# Editing a minibinder against an Amycolatopsis DUF3558 protein

The target is a DUF3558 domain-containing protein from Amycolatopsis, possibly just one domain of it.

Target sequence: MRSLATLSTFAVVIAGAAACSDEGDDPILPTTAPASTSTSSAGSSNSAPAVSEPLDEGKFLGDPCSSLTSSQKSDLGVEQQGRQAVEGGCSWEFGPNSEWIVQVTYIRVAGGLANDYDKNATGAYKDGYFEPATVAGYPAAFSSLADFRPATCDLNVGLNSEAIFHVTVRGDATKDNCKAATNVAARVIDTIKAGRQ

Starting minibinder: SIIIRLILFEENEEYVVSIDDDGEIYQPAPSEEFKEKVEEEVEEHISDISDPDFGRLFVKIFEKALEELGLDDIYLDSAQPF

In silico complex, binder last:
Amino acid sequence: MRSLATLSTFAVVIAGAAACSDEGDDPILPTTAPASTSTSSAGSSNSAPAVSEPLDEGKFLGDPCSSLTSSQKSDLGVEQQGRQAVEGGCSWEFGPNSEWIVQVTYIRVAGGLANDYDKNATGAYKDGYFEPATVAGYPAAFSSLADFRPATCDLNVGLNSEAIFHVTVRGDATKDNCKAATNVAARVIDTIKAGRQ
Amino acid sequence: SIIIRLILFEENEEYVVSIDDDGEIYQPAPSEEFKEKVEEEVEEHISDISDPDFGRLFVKIFEKALEELGLDDIYLDSAQPF
Repeated sequence: MRSLATLSTFAVVIAGAAACSDEGDDPILPTTAPASTSTSSAGSSNSAPAVSEPLDEGKFLGDPCSSLTSSQKSDLGVEQQGRQAVEGGCSWEFGPNSEWIVQVTYIRVAGGLANDYDKNATGAYKDGYFEPATVAGYPAAFSSLADFRPATCDLNVGLNSEAIFHVTVRGDATKDNCKAATNVAARVIDTIKAGRQ
Repeated sequence: SIIIRLILFEENEEYVVSIDDDGEIYQPAPSEEFKEKVEEEVEEHISDISDPDFGRLFVKIFEKALEELGLDDIYLDSAQPF
């Protein structure tokens, strides 16, 4: 004796019908533009965008030449041997005569990338440049106190609220060295993410 | 704290020069002549050093020193405030 097959309560709770009945005439707000993330909000950049997925600089601050893997250096066209010319930084040579340099430097500074935006707000960059950017989903800015472009391009990338890394590319002045800096920064981000193990 | 970092290149070797909150200048000097020239230029512009544009002034001082000494092998190539 087991008669328990009769609790097919199709008790459909109809309360859901109320959800579709309140179609009002809303005042026009195209606010719902789902692409409001277009960053077109004018790179006006009064404040640094938040770092949504913070990265830890700690492993690389003491070993900055590990910021690029062997395959990344090959893909970028830089030499495999780096040198640590400064604390927290590494340089790699490139070009047919090893005459050009990529430097990656880790910098601990209160506010991280927000410090760079604050400097721009004070007018520090008026003789140079300040151009908001995004690298691999990380907030960034091209910035310098003087404009050394096209031969040299400087890029700061926000890691967290206490640190950035800085990329300097000193390259062929007929090439897009700011694009090169962006490509290096994207690879550095990939390496830092992989190093979280 | 470090407030400004300058990067100078000599034969693809990097030198990092920094200026602290007291205006103290630290640099790996490519020569004593260069160091003395920079110090002279700083002294000549001391009244401007309190300007909120201090970092840009130092870039100009370093560029002027390189030009006046004819140091063709040394480039000021990056300048960042921190």

Every structure here, and every gain, loss or tie, is computed rather than measured.

1. What happens when the starting design, the first parent, receives N12Y, D53G, A79K and Q80N together? The variant ranks far lower and cannot be placed reliably on the target. In the parent, loop residue N12 hydrogen-bonds to the target's R83, S98, E99 and R170. On binder strand 4, A79 pairs backbones with target L145 and Q80 bonds to the backbone of target S143, while D53 in helix 2 makes no lasting contact. Several polar attachments are at risk, so no single edit can be blamed.

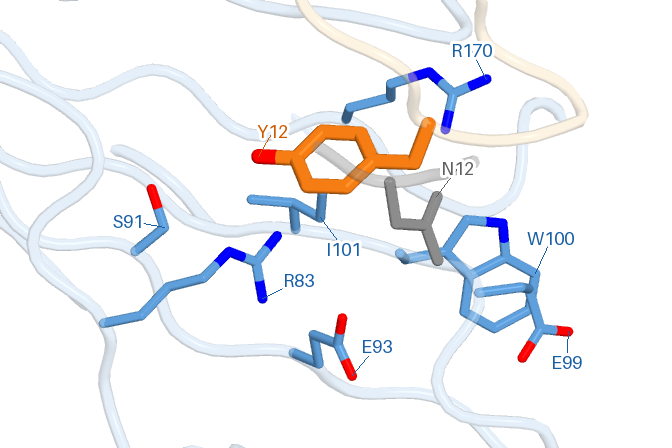
N12Y, with the variant laid onto the parent's pose, shows the old side chain in gray, the new one in orange and target residues including R83, E99 and R170 in blue. These views use one predicted model apiece and draw its polar contacts as dashes; the description keeps to bonds found in a majority of the models.

2. How does Q80L fare on its own? It is predicted to destabilize the complex severely, leaving no dependable binding arrangement. The parent's glutamine lies against target D154 and H166 and hydrogen-bonds to the S143 backbone. Leucine has similar bulk but no polar tip, which suggests that filling this space is not enough.

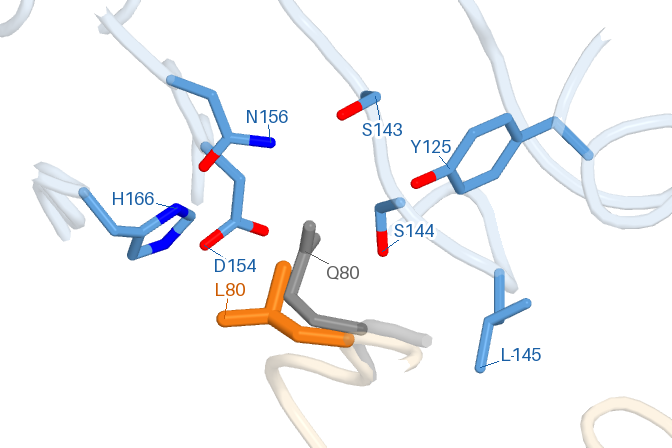
Q80L is shown with target S143, D154 and H166.

3. What does N12Y do by itself? It comes out behind in the prediction. The tyrosine rests against target S98 and E99, but asparagine's hydrogen bonds and its contact with target I101 are gone. A large ring probably cannot take up the geometry that lets a small amide reach several polar partners.

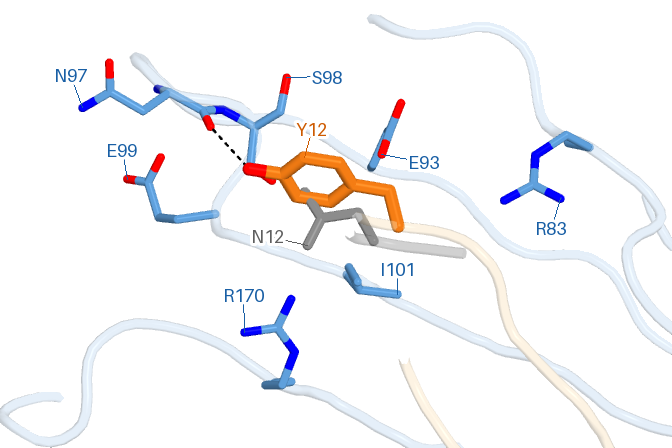
N12Y is shown with target R83, S98, E99, I101 and R170.

4. Where does the combination of I4L, E13N, E14R and P81K land? It ranks lower. In the parent, E14 on binder strand 2 forms a salt bridge with target R83 and a hydrogen bond with S91. Arginine loses both and meets target T6 and S8 in a shifted pose, where binder N12 also loses contacts. Positions 4 and 13 give up only faint contacts, and K81 stays against target K119 and L145 but leaves Y125. Reversing the charge beside R83 is a plausible cause, though it is not tested alone.

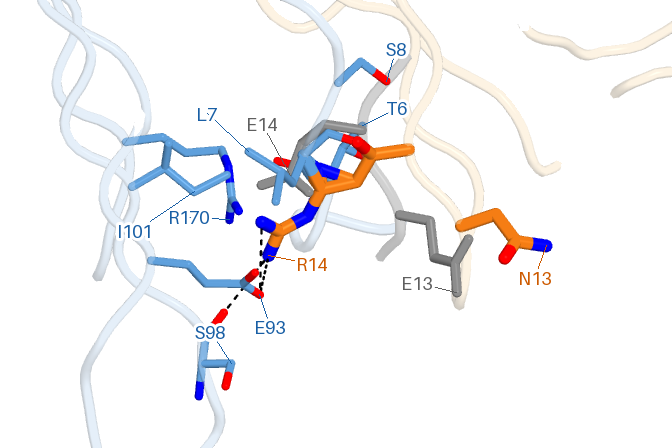
E14R and E13N are shown near target T6, L7 and S8, with the old binder laid onto the new pose.

5. How does N12L compare with the parent? It ranks far lower, and the prediction settles on no trustworthy pose. Leucine is close to asparagine in size, yet its side chain cannot hydrogen-bond with target S98, E99 or R170. Taken with trial 3, this suggests that the loop suits a compact polar residue.

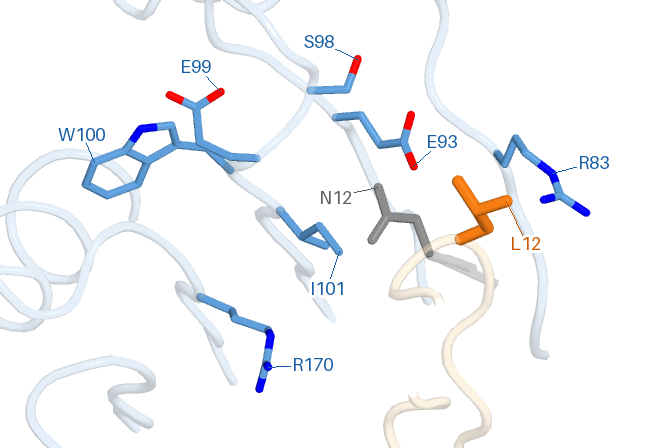
N12L is shown with target R83, S98, E99 and R170.

6. What follows from R56Q, Y75W, L76F and F82Y together? The design comes out far behind in the prediction. In binder helix 2, Q56 gives up arginine's salt bridge with target D127, although it avoids the like charge of K126 and bonds to the A124 backbone. On strand 4, W75 only grazes target R170, which tyrosine lay against. F76 keeps its contact with target F148, as does Y82 with I107 and I164. The weakened contacts at 56 and 75 are suspects, but their effects cannot be separated.

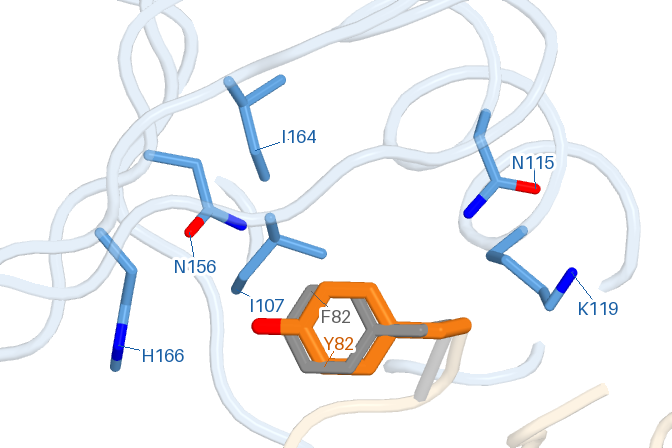
F82Y is shown with target I107, I164 and their neighbors.

7. What is the effect of A79P, in binder strand 4? It is predicted to destabilize the complex. Locally it looks good: proline retains a backbone bond to target L145, adds one to S144, and gains contact with A146 and F148. Elsewhere, however, binder N12 loses its hold on target S98, E99 and I101, and binder E14 nears the like charge of target E93. The rigid ring may reseat the binder at a cost that exceeds the local gains.

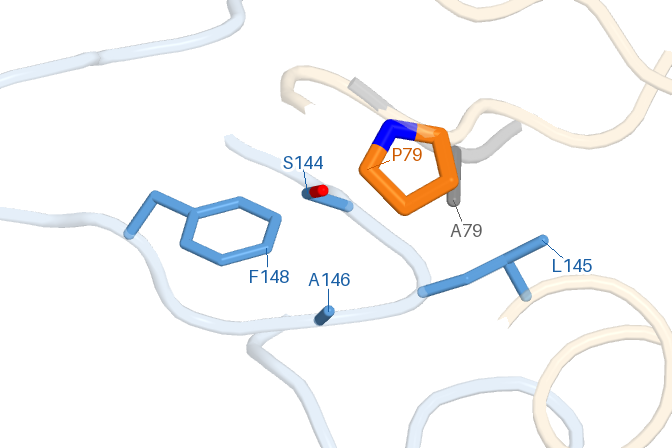
A79P is shown with target S144, L145, A146 and F148.

8. How does I3R, in binder strand 1, affect the design? It ranks higher and becomes the parent. The isoleucine has no lasting contact with the target, and the arginine merely comes near target K119, another positive charge. That should be unfavorable if anything, so the contacts do not explain the gain.

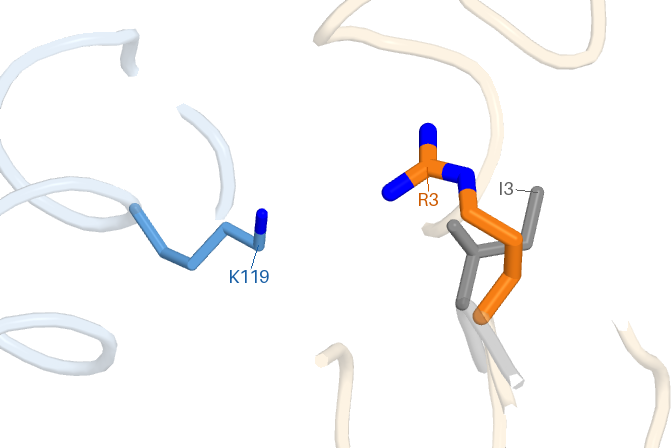
I3R is shown with target K119.

9. What do F9H, P52K, E63A and L76V do to this parent? They send it far lower in the ranking, with no credible docked structure. The parent's F9, on strand 1, lies against target I101 and R170, and L76 against target F148. Helix residues P52 and E63 only brush the target. Polar histidine and shorter valine could both weaken hydrophobic contact, but neither is tested separately.

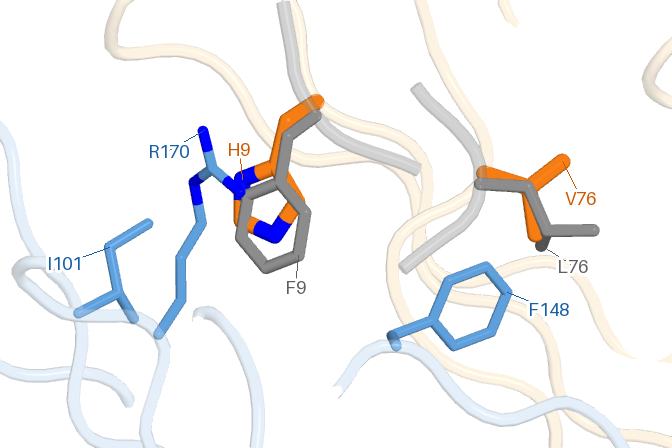
F9H and L76V are shown with target I101, F148 and R170.

10. What about E24V, in binder strand 3? The variant comes out behind in the prediction. Neither side chain holds a contact with the target, yet binder N12 slips from target E99 and binder E14 from target A85. The effect appears indirect, and the contacts do not reveal how it arises.

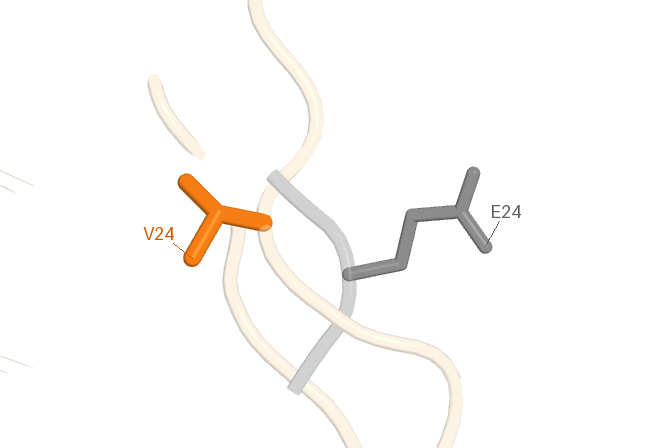
E24V is shown with no target residue close enough to draw.

11. How does P81E, near the end of binder strand 4, fare? It is predicted to stabilize the complex and is carried forward. Glutamate stays against target K119 and L145 but loses proline's contact with Y125. Binder A79 gains a backbone bond to target S144, Q80 trades its bond to target S143 for one to D154, and D77 eases off target T152. A negative charge may suit K119, although no salt bridge appears, and removing proline may free the strand to adjust. Lysine here belonged to a losing set in trial 4, which cannot settle the charge preference.

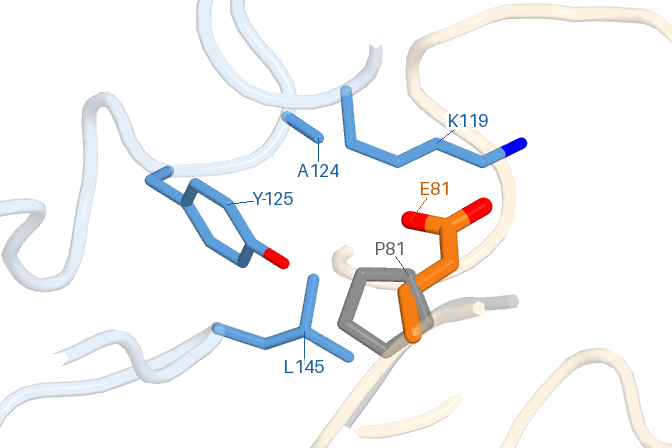
P81E is shown with target K119, Y125 and L145.

12. What comes of adding S47D, P52G, D77S and F82Y? The variant ranks higher, and all these edits enter the parent. S77 exchanges aspartate's salt bridge with target R170 for a backbone bond to target T152. D47 in helix 1 stays clear of the target, G52 loosens proline's contact with target T122, and Y82 keeps a ring against target I107 and I164. Binder Q80 returns to bonding with target S143 instead of D154, while binder I7 loosens from target T168 and N12 loses a bond to target E93. Better seating of strand 4 may help, but no edit earns individual credit. F82Y has now appeared in both a losing and a winning set.

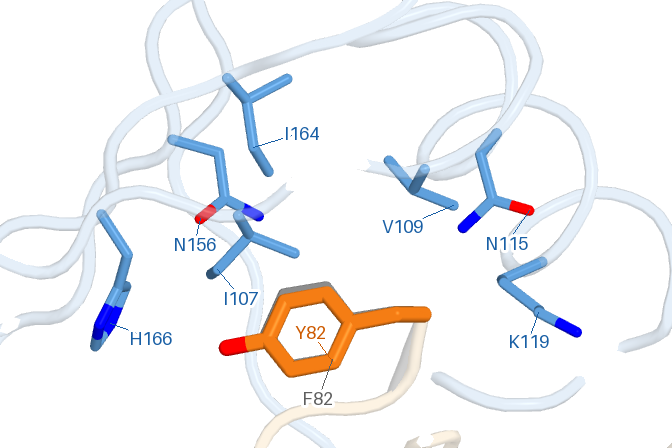
F82Y is shown with target I107, V109, I164 and nearby residues.

13. What does V16T, in binder strand 2, change? The design ranks lower. Threonine has nearly valine's shape and still meets target V86, but binder E14 loses contact with target A85. A hydroxyl in place of a methyl probably makes a poorer partner for this nonpolar spot.

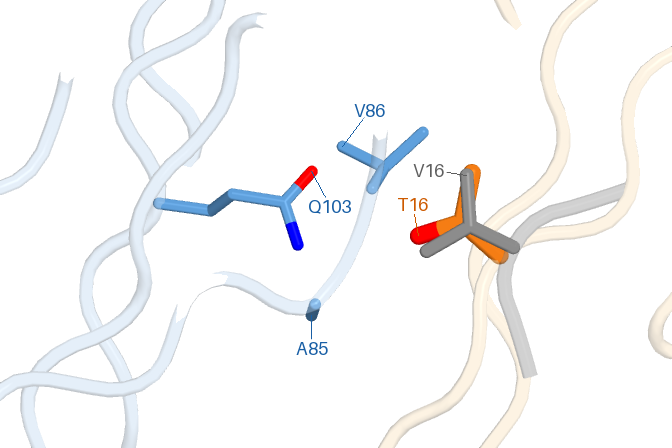
V16T is shown with target A85, V86 and Q103.

14. How does L76M compare? It comes out about level, and the parent keeps leucine. Both side chains lie against target F148, so a flexible hydrophobic residue of similar size seems to serve equally well.

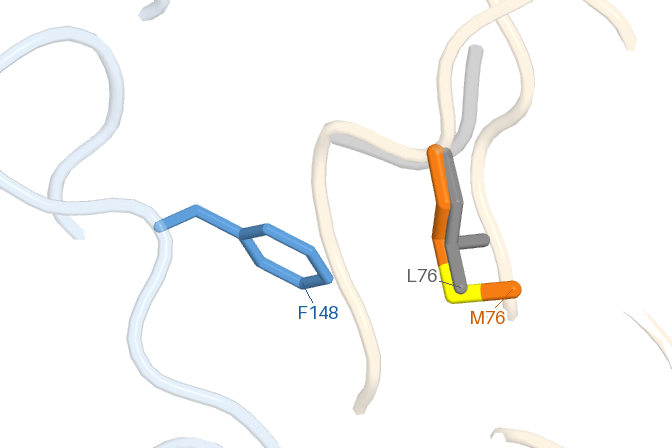
L76M is shown with target F148.

15. Does I4V, in binder strand 1, move the ranking? It makes no appreciable difference and is not adopted. Isoleucine and valine each only skim target L145, so trimming a methyl group presumably removes little of value.

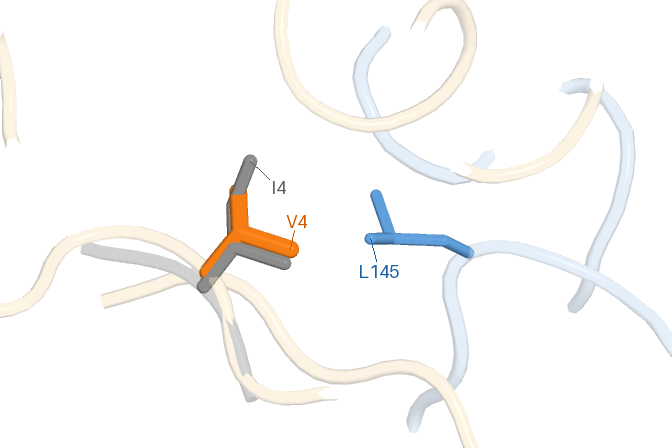
I4V is shown with target L145.

16. What results from I7L, N12H, A79H and Y82T together? The variant falls far behind in the prediction and has no reliable position on the target. In this parent, I7 and N12 make only glancing contacts. A79, by contrast, bonds through its backbone to target S144 and L145 and nestles against F148, while Y82 covers target I107 and I164. Histidine may crowd position 79, and threonine may be too small at 82, though the set isolates neither.

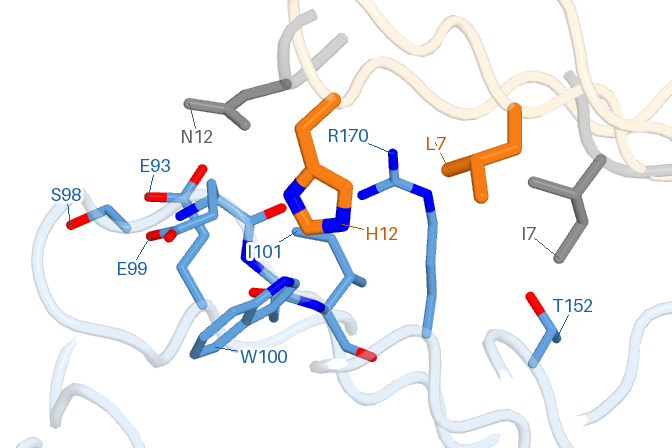
N12H and I7L are shown near target E99, I101 and R170, with the variant laid onto the parent's pose.

The best design overall is the parent from trial 12, carrying I3R, S47D, P52G, D77S, P81E and F82Y. It ranks far higher than the start, and its interface is predicted with confidence.

Final sequence: SIRIRLILFEENEEYVVSIDDDGEIYQPAPSEEFKEKVEEEVEEHIDDISDGDFGRLFVKIFEKALEELGLDDIYLSSAQEY

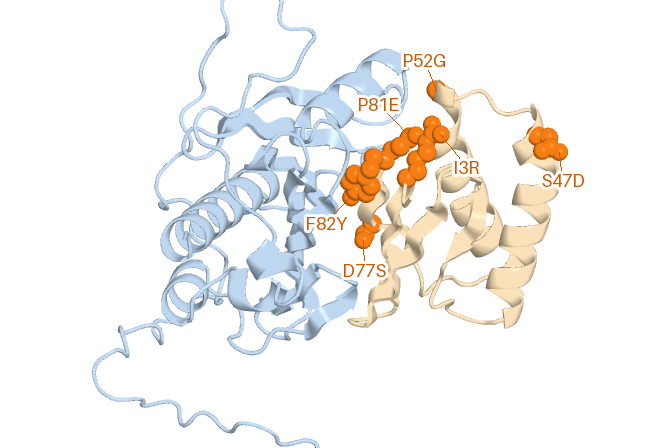
The whole final complex shows the target in pale blue, the binder in pale orange and the side chains that differ from the start as orange spheres.

The predictions favor a binder whose strand 4 runs along target residues 143 to 154. Backbone bonds come from binder S77 and a small A79, with S78 bonding to target D154 and a polar Q80 reaching the target's S143 backbone. Glutamate is favored over proline at 81, beside target K119.

Nonpolar contacts surround this strand: leucine or methionine at 76 for target F148, an aromatic ring at 82 for I107 and I164, valine at 16 for V86, and valine at 59 for L145. The best design also keeps binder F9 and Y75 against target R170, and salt bridges from binder E14 to target R83 and binder R56 to target D127. These were changed only in losing sets, so their individual worth is uncertain. Arginine at 3 is favored without a clear reason.

The predictions argue against leucine at 80, proline at 79, threonine at 16 and valine at 24. They also disfavor leucine or tyrosine at 12, although those single edits were made while N12 was well engaged, and it has only a marginal role in the final interface.